Side-chain chemistry in a minibinder for a Bacillus peroxiredoxin

A methionine on a surface loop, offering a flexible nonpolar side chain beside an acidic neighbour, marked the site chosen on the target, a thioredoxin-dependent peroxiredoxin from Bacillus. The binder was a miniprotein of 80 residues. All structures and outcomes were computed rather than measured, so every effect on binding is a prediction.

Target sequence: MMNQGDQAINFELPSSMGGNVNLKEYLGKYIVLFFYPKDGTPGCTKEVCSFRDSFEKFLEFEDVVLFGISADGLESHKKFIVKNNLPFELLSDEKFEVAKQYGVFEEKKFLKKVINSIVRTTFILNKEGVVQKVFRDVNPNQHAEEVLVEIANLKKSNEERESLEEKSF

Starting binder: QLPRKVLLLVPSRSGRRLRRAEVPDDPEVRRFVAERAREAERALRRGDEDGAFLESRKAARELIRFRAGRRELREFKRRQ

The two are predicted to dock like this:
């Protein structure tokens, strides 16, 4: 299970916008990783629309990047994007490899079947790739707002720390 | 000659709209973004609005990445 203070595990996943996303190439930015169960469900749709409606606010930070991650394939992701006019990319973790590494994978038994799922979880990574916040039990309706508040707080706290370090003699 | 501005199909409150986006002077970024914008225009002409939206997202991602990279370089130089 990935917790506050942990170094994020690197991954490389296919992107809905072409090519792969290699997480370590985005170090130097605050990184928002939101893991969600499945494209097109009502809860996941509410969550991505929350991020969509706030996306200009994320862009105003200039050093924040946002990735959605599920086990759906790229064609499913593209349909989800066009249906909801999503301005950000979605990453495909079809084998649940990254979800397992981040501790957001679960197996559920239903009528003697095993159903693999992703637990709705959001991580905020600082510029060094260290987990600064984990949102578990996410309320999809207003999730983007609580993410924005947390990023603003982290940037403010980091700026104050850097200012004190620069003033030391 | 590659254009200084392109039209991209972007999200809006009413769904989607065309928006003019400035293209930076970097030759590789200008070529990539111009190609994505041209593909989006071709998609619109054939009635493929979803395809135009997806091509516009690729252009927007490149513009966002380029702008962020320049800010990081300026901050790096300022700290030296």
């Amino acid at each position: 299970m990935m917790n506050q203070g942990d170094q994020a595990i690197n991954f490389e996943l296919p992107s809905s916008m072409g090519g792969n996303v290699n997480l370590k190439e985005y170090l130097g930015k605050y990184i928002v990783l939101f893991f969600y169960p499945k494209d097109g469900t009502p809860g996941c749709t509410k969550e991505v629309c929350s991020f969509r409606d706030s996306f200009e606010k994320f862009l105003e930070f200039e050093d924040v990047v946002l990735f959605g991650i599920s086990a759906d394939g790229l064609e499913s992701h593209k349909k989800f994007i066009v249906k909801n006019n999503l301005p950000f990319e979605l990453l495909s973790d079809e084998k649940f490899e990254v979800a397992k590494q981040y501790g957001v994978f679960e197996e559920k038994k239903f009528l003697k079947k095993v159903i693999n799922s992703i637990v709705r979880t959001t991580f905020i990574l600082n510029k060094e790739g260290v987990v600064q916040k984990v949102f578990r039990d996410v309320n999809p309706n207003q999730h983007a707002e609580e993410v924005l508040v947390e990023i603003a707080n982290l940037k403010k706290s980091n700026e104050e720390r850097e200012s004190l370090e620069e003033k030391s003699f | 000659q590659l254009p200084r501005k392109v039209l991209l199909l972007v999200p809006s409150r009413s769904g989607r709209r065309l928006r003019r986006a400035e293209v930076p002077d970097d030759p590789e970024v200008r070529r990539f973004v111009a190609e994505r914008a041209r593909e989006a225009e071709r998609a619109l002409r054939r009635g493929d609005e979803d395809g135009a939206f997806l091509e516009s997202r690729k252009a927007a991602r490149e513009l966002i990445r380029f702008r962020a990279g320049r800010r990081e370089l300026r901050e790096f130089k300022r700290r030296q």

In the starting model, binder helix 2 lay across the site. Its D50, F53 and L54 covered a target patch formed by K78, I81, V82, N85 and L86, while its R57 and R61 met the loop methionine, M17. Binder P11, G15 and R16 gathered around target N85. Each step was made from, and compared with, the best design so far, called the baseline.

1. There was reason to expect that L54->P/K58->R made binding far weaker. In helix 2, binder L54 had rested against target K78 and V82, while binder K58 only grazed M17. The variant could not be placed reliably on the target. Proline lacks the amide hydrogen that a helix needs, making it the likelier cause, but the two mutations were not separated.

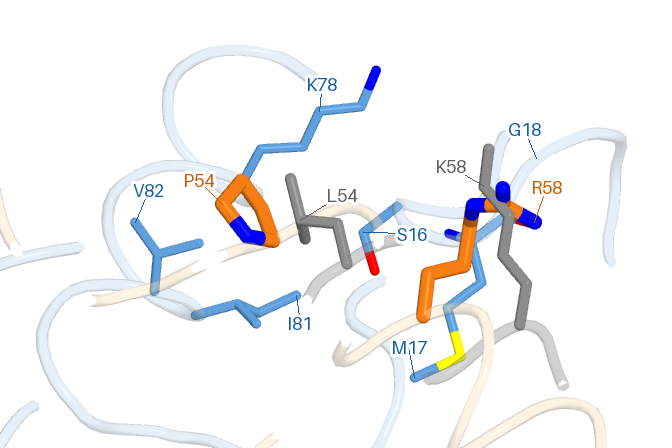
L54->P/K58->R laid onto the earlier pose, with old side chains in gray, new ones in orange and target residues, including M17, K78 and V82, in blue. The close-ups each come from a single predicted structure, whose polar contacts are dashed; the text counts only contacts that most of the models share.

2. The binder bearing L54->F/R57->Q was predicted to engage the target far less tightly than the baseline did. Binder L54 had fitted against target K78 and V82, and R57, a turn further along helix 2, against M17 and P87. No dependable binding arrangement remained. The aromatic ring may have crowded the first patch, or glutamine may have offered the second too little nonpolar surface.

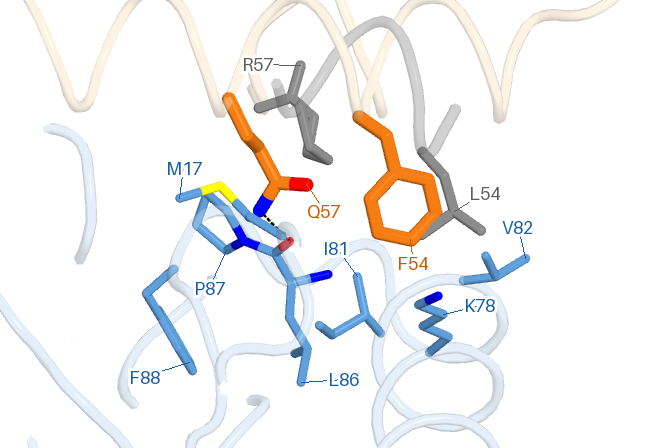
L54->F/R57->Q beside target M17, K78, V82 and P87.

3. The I64->A variant was modelled as associating less readily than the baseline. Binder I64, late in helix 2, had brushed target L59, whereas alanine made no lasting contact. Binder R71 also ceased to lie near the like-charged target K127, without apparent benefit overall. The larger side chain probably helped to cover L59 or to support the binder's own fold.

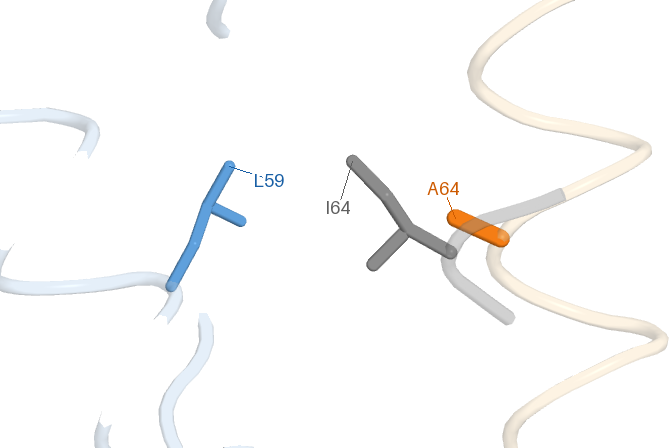
I64->A beside target L59.

4. In the D50->L variant, predicted recognition of the target was far poorer. Binder D50 in helix 2 had sat against target V82, and with leucine the complex had no well-defined arrangement. Although leucine is ordinarily a good partner for valine, the result suggested that this position needed aspartate's compact shape or its polarity.

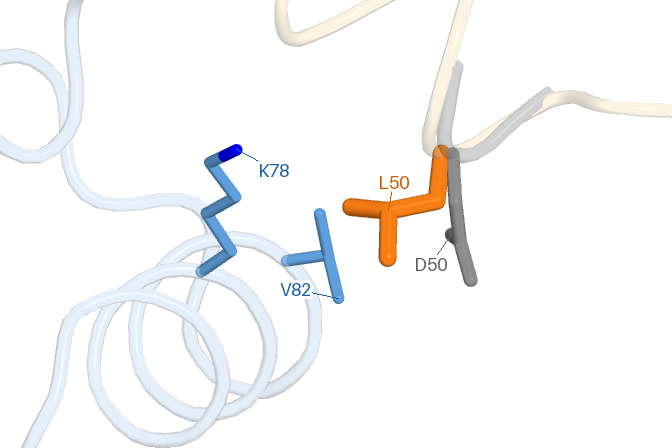
D50->L laid onto the earlier pose, near target K78 and V82.

5. D50->H was evaluated next, and this binder was predicted to bind far more weakly than the baseline. The contact with target V82 again gave way to an uncertain placement. Histidine can form hydrogen bonds, but it is bulkier than aspartate and usually uncharged, so polarity alone seemed insufficient.

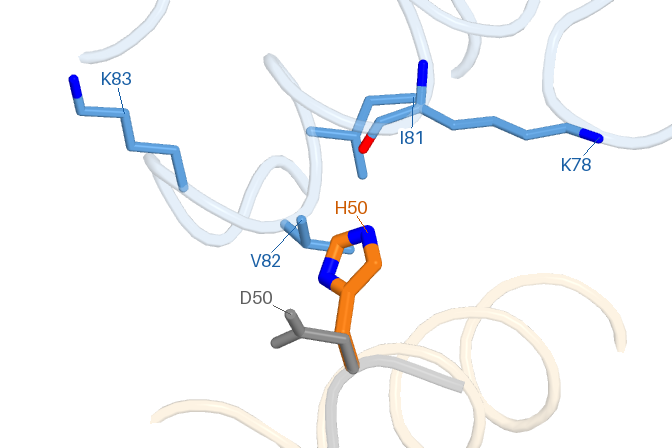
D50->H laid onto the earlier pose, near target K78, I81, V82 and K83.

6. Per the model, binding after D50->E moved sharply downward relative to the baseline. Glutamate kept the charge and added just a methylene group, yet no trustworthy fit against target V82 emerged. Taken with leucine and histidine, this implied that aspartate's short reach and particular geometry mattered, either at the interface or within the binder helix.

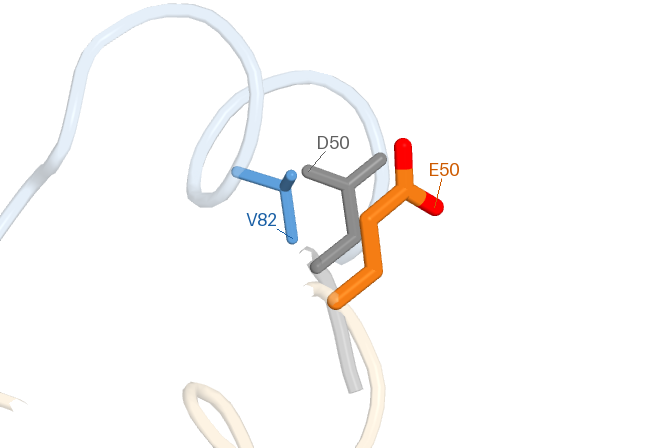
D50->E beside target V82.

7. There was reason to expect that R19->Y made binding neither appreciably stronger nor weaker. Binder R19 in strand 2 had only skimmed target E56, and tyrosine found no regular partner. The position appeared peripheral, and the starting design remained the baseline.

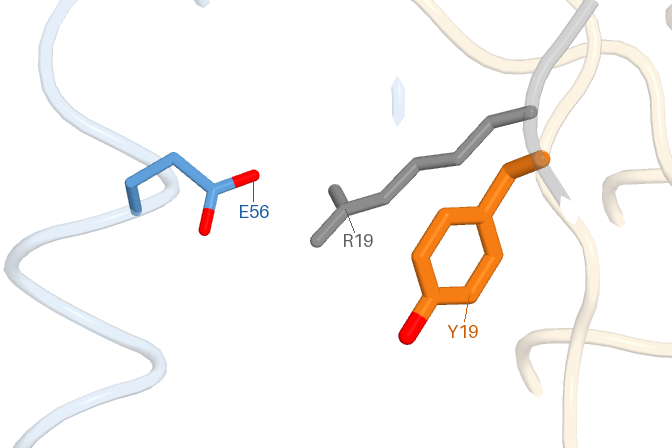
R19->Y beside target E56.

8. The binder bearing R74->A/K77->L was predicted to engage the target more tightly than the baseline did. Neither helix 3 position touched the target consistently before or after the change. Elsewhere, binder A68 came against target K29, and binder R16 lost its packing against N85. These contacts did not explain the gain, although replacing long cationic side chains with helix-favoring nonpolar ones may have eased repulsion in an arginine-rich helix. Both mutations were carried forward, their separate contributions unknown.

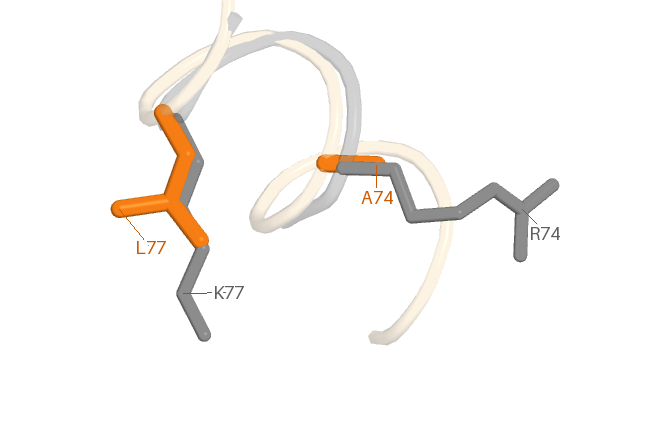
R74->A/K77->L with the old binder laid onto the new pose and no target residue near enough to be drawn.

9. The R57->L variant was modelled as associating more readily than the baseline. Leucine in helix 2 lay against target M17 and P87, as arginine had. Both partners are nonpolar, so leucine plausibly covered them without the cost of partly burying a charge. The binder also shifted, parting its F53 from target I81 and its A68 from K29, and breaking a hydrogen bond from its R61 to the G18 backbone. The mutation joined the baseline.

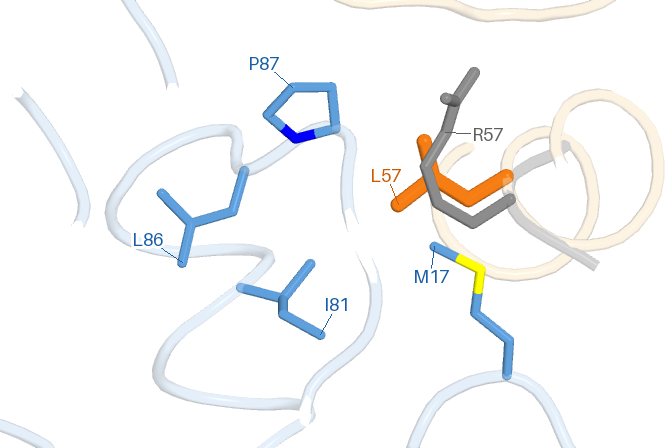
R57->L beside target M17, I81, L86 and P87.

10. In the R67->P variant, predicted recognition of the target was far better. Binder R67 had made no persistent contact, and proline only grazed target E62. Other changes lay further away: relative to the preceding model, binder P11 gained packing against target N85, the G15 backbone gained a hydrogen bond to it, and F53 returned to target I81. Binder R65 gave up its hydrogen bond and packing with target Y26. Proline is well tolerated near the start of a helix, and here it may have fixed the direction of helix 3 and improved the overall seating. This mutation was also kept.

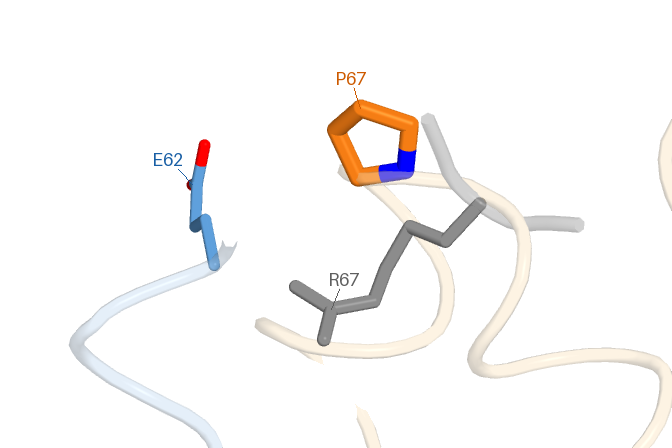
R67->P near target E62, with the old binder laid onto the new pose.

11. When R61->E/R70->A was evaluated, the binder was predicted to bind far more weakly than the baseline. Binder R61 in helix 2 had lain against target M17 and formed a salt bridge with E89. Binder R70 in helix 3 had hydrogen-bonded to the target backbone at F58, L59 and V64 while leaning on L59 and E62. The variant had no reliable placement. Glutamate could have repelled E89, and alanine could not supply those hydrogen bonds, so either mutation or both might have been responsible.

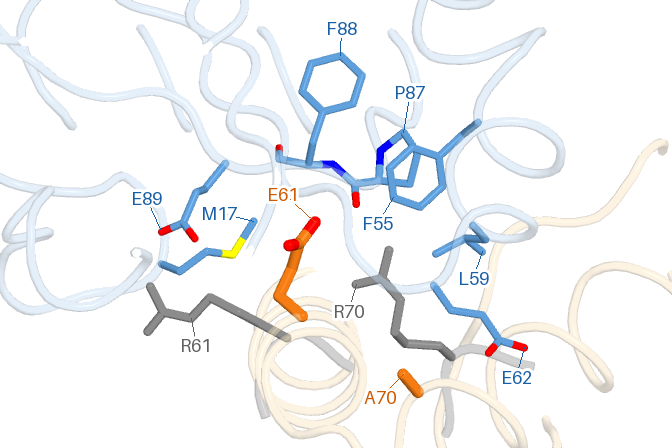
R61->E/R70->A among target residues including M17, L59, E62 and E89.

12. Per the model, binding after R61->L moved neither clearly up nor down. Leucine preserved the packing against target M17 and E89 but not the salt bridge, and binder L54 gained contact with target I81. The bridge therefore seemed dispensable when packing was maintained. That pointed to the introduced negative charge, the removal of R70, or both as the trouble in step 11. The baseline kept R61.

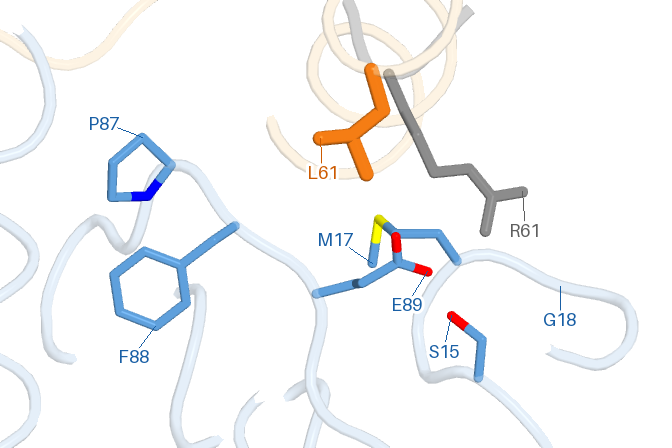
R61->L beside target residues including M17, P87 and E89.

13. There was reason to expect that R16->F made binding weaker. From strand 2, binder R16 had hydrogen-bonded to target N85 and to the backbone of V82. Phenylalanine made only glancing contact with them. Its ring has no hydrogen-bond donor, which probably made it a poor match for this polar edge of the site.

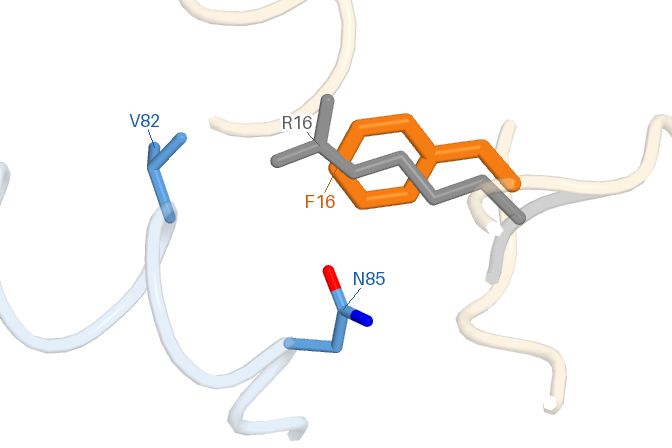
R16->F beside target V82 and N85.

14. The binder bearing E41->A/F53->A was predicted to engage the target about as tightly as the baseline did. Position 41 in binder helix 1 had no steady contact in either form. Binder F53 in helix 2 had covered target I81, V82 and N85, which alanine no longer reached. Binder P11, G15 and L77 also lost their respective contacts with target P87, N85 and E56. Meanwhile, binder R13 settled against target D53, hydrogen-bonded to its backbone and formed a salt bridge with E56. These gains may have offset the losses, so the result did not show that F53 was idle. Neither mutation was kept.

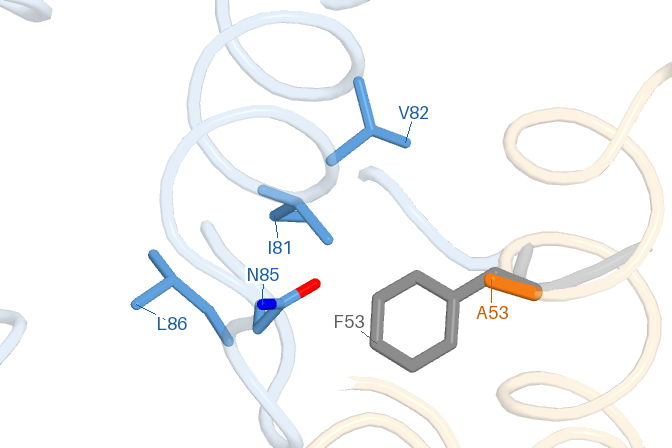
F53->A beside target I81, V82, N85 and L86.

15. The R71->W variant was modelled as associating less readily than the baseline. Binder R71 in helix 3 had formed a salt bridge with target E62, whereas tryptophan found no stable contact. The hydrogen bond from the binder G15 backbone to target N85 disappeared as well. A flexible cation apparently suited this acidic loop better than a large neutral ring did, and R71 was retained.

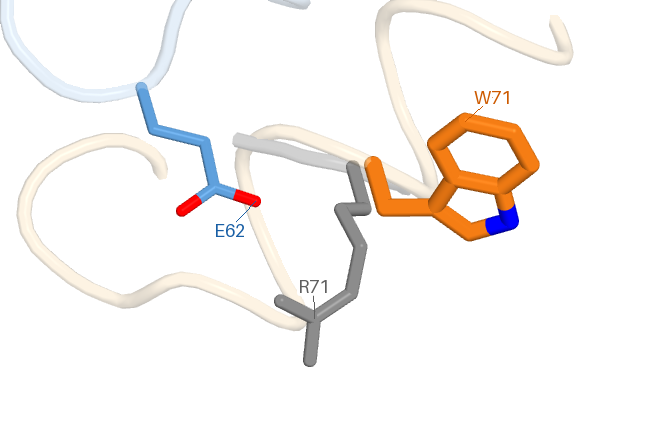
R71->W beside target E62.

The best design overall was the one from step 10, carrying R57->L/R67->P/R74->A/K77->L. Its predicted binding was far better than that of the starting binder, and its interface was modelled with confidence.

Final binder: QLPRKVLLLVPSRSGRRLRRAEVPDDPEVRRFVAERAREAERALRRGDEDGAFLESLKAARELIRFPAGRRELAEFLRRQ

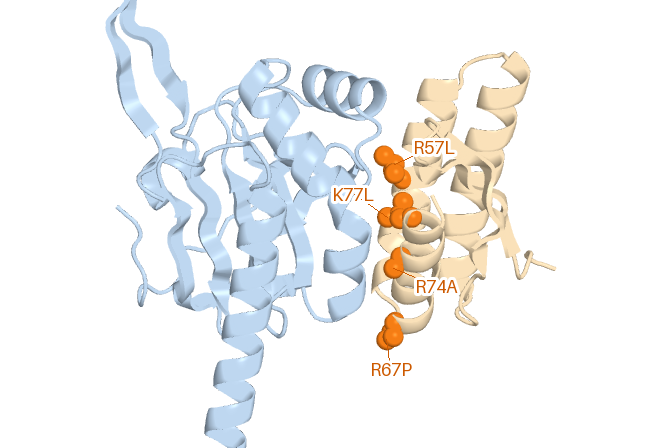
The whole final complex, with the target in pale blue, the binder in pale orange and side chains that differ from the start as orange spheres.

On binder helix 2, the predictions favored a short aspartate at position 50 against target V82 and a nonpolar leucine at 57 against M17 and P87. Binder L54 remained against target K78 and V82, although its replacements were tested only alongside other mutations. Position 61 accepted either arginine or leucine over target M17 and E89, and the ring of F53 could be spared in a variant that gained contacts elsewhere. At the polar edge, the models preferred a hydrogen-bond donor at binder position 16, which joined P11 and the G15 backbone around target N85.

Further along the binder, the predictions favored isoleucine over alanine at 64, proline at 67, and the nonpolar pair A74 and L77. In the final model, I64, L73, A74 and L77 together covered the target helix bearing F55, E56 and L59. Binder arginines bordered that patch, with R70 reaching the target backbone, R71 pairing with E62 and R78 pairing with E60. The models disfavored larger side chains at 50, aromatic rings in place of R16 or R71, the paired mutations that put proline or phenylalanine at 54, and an acid at 61 combined with the loss of R70.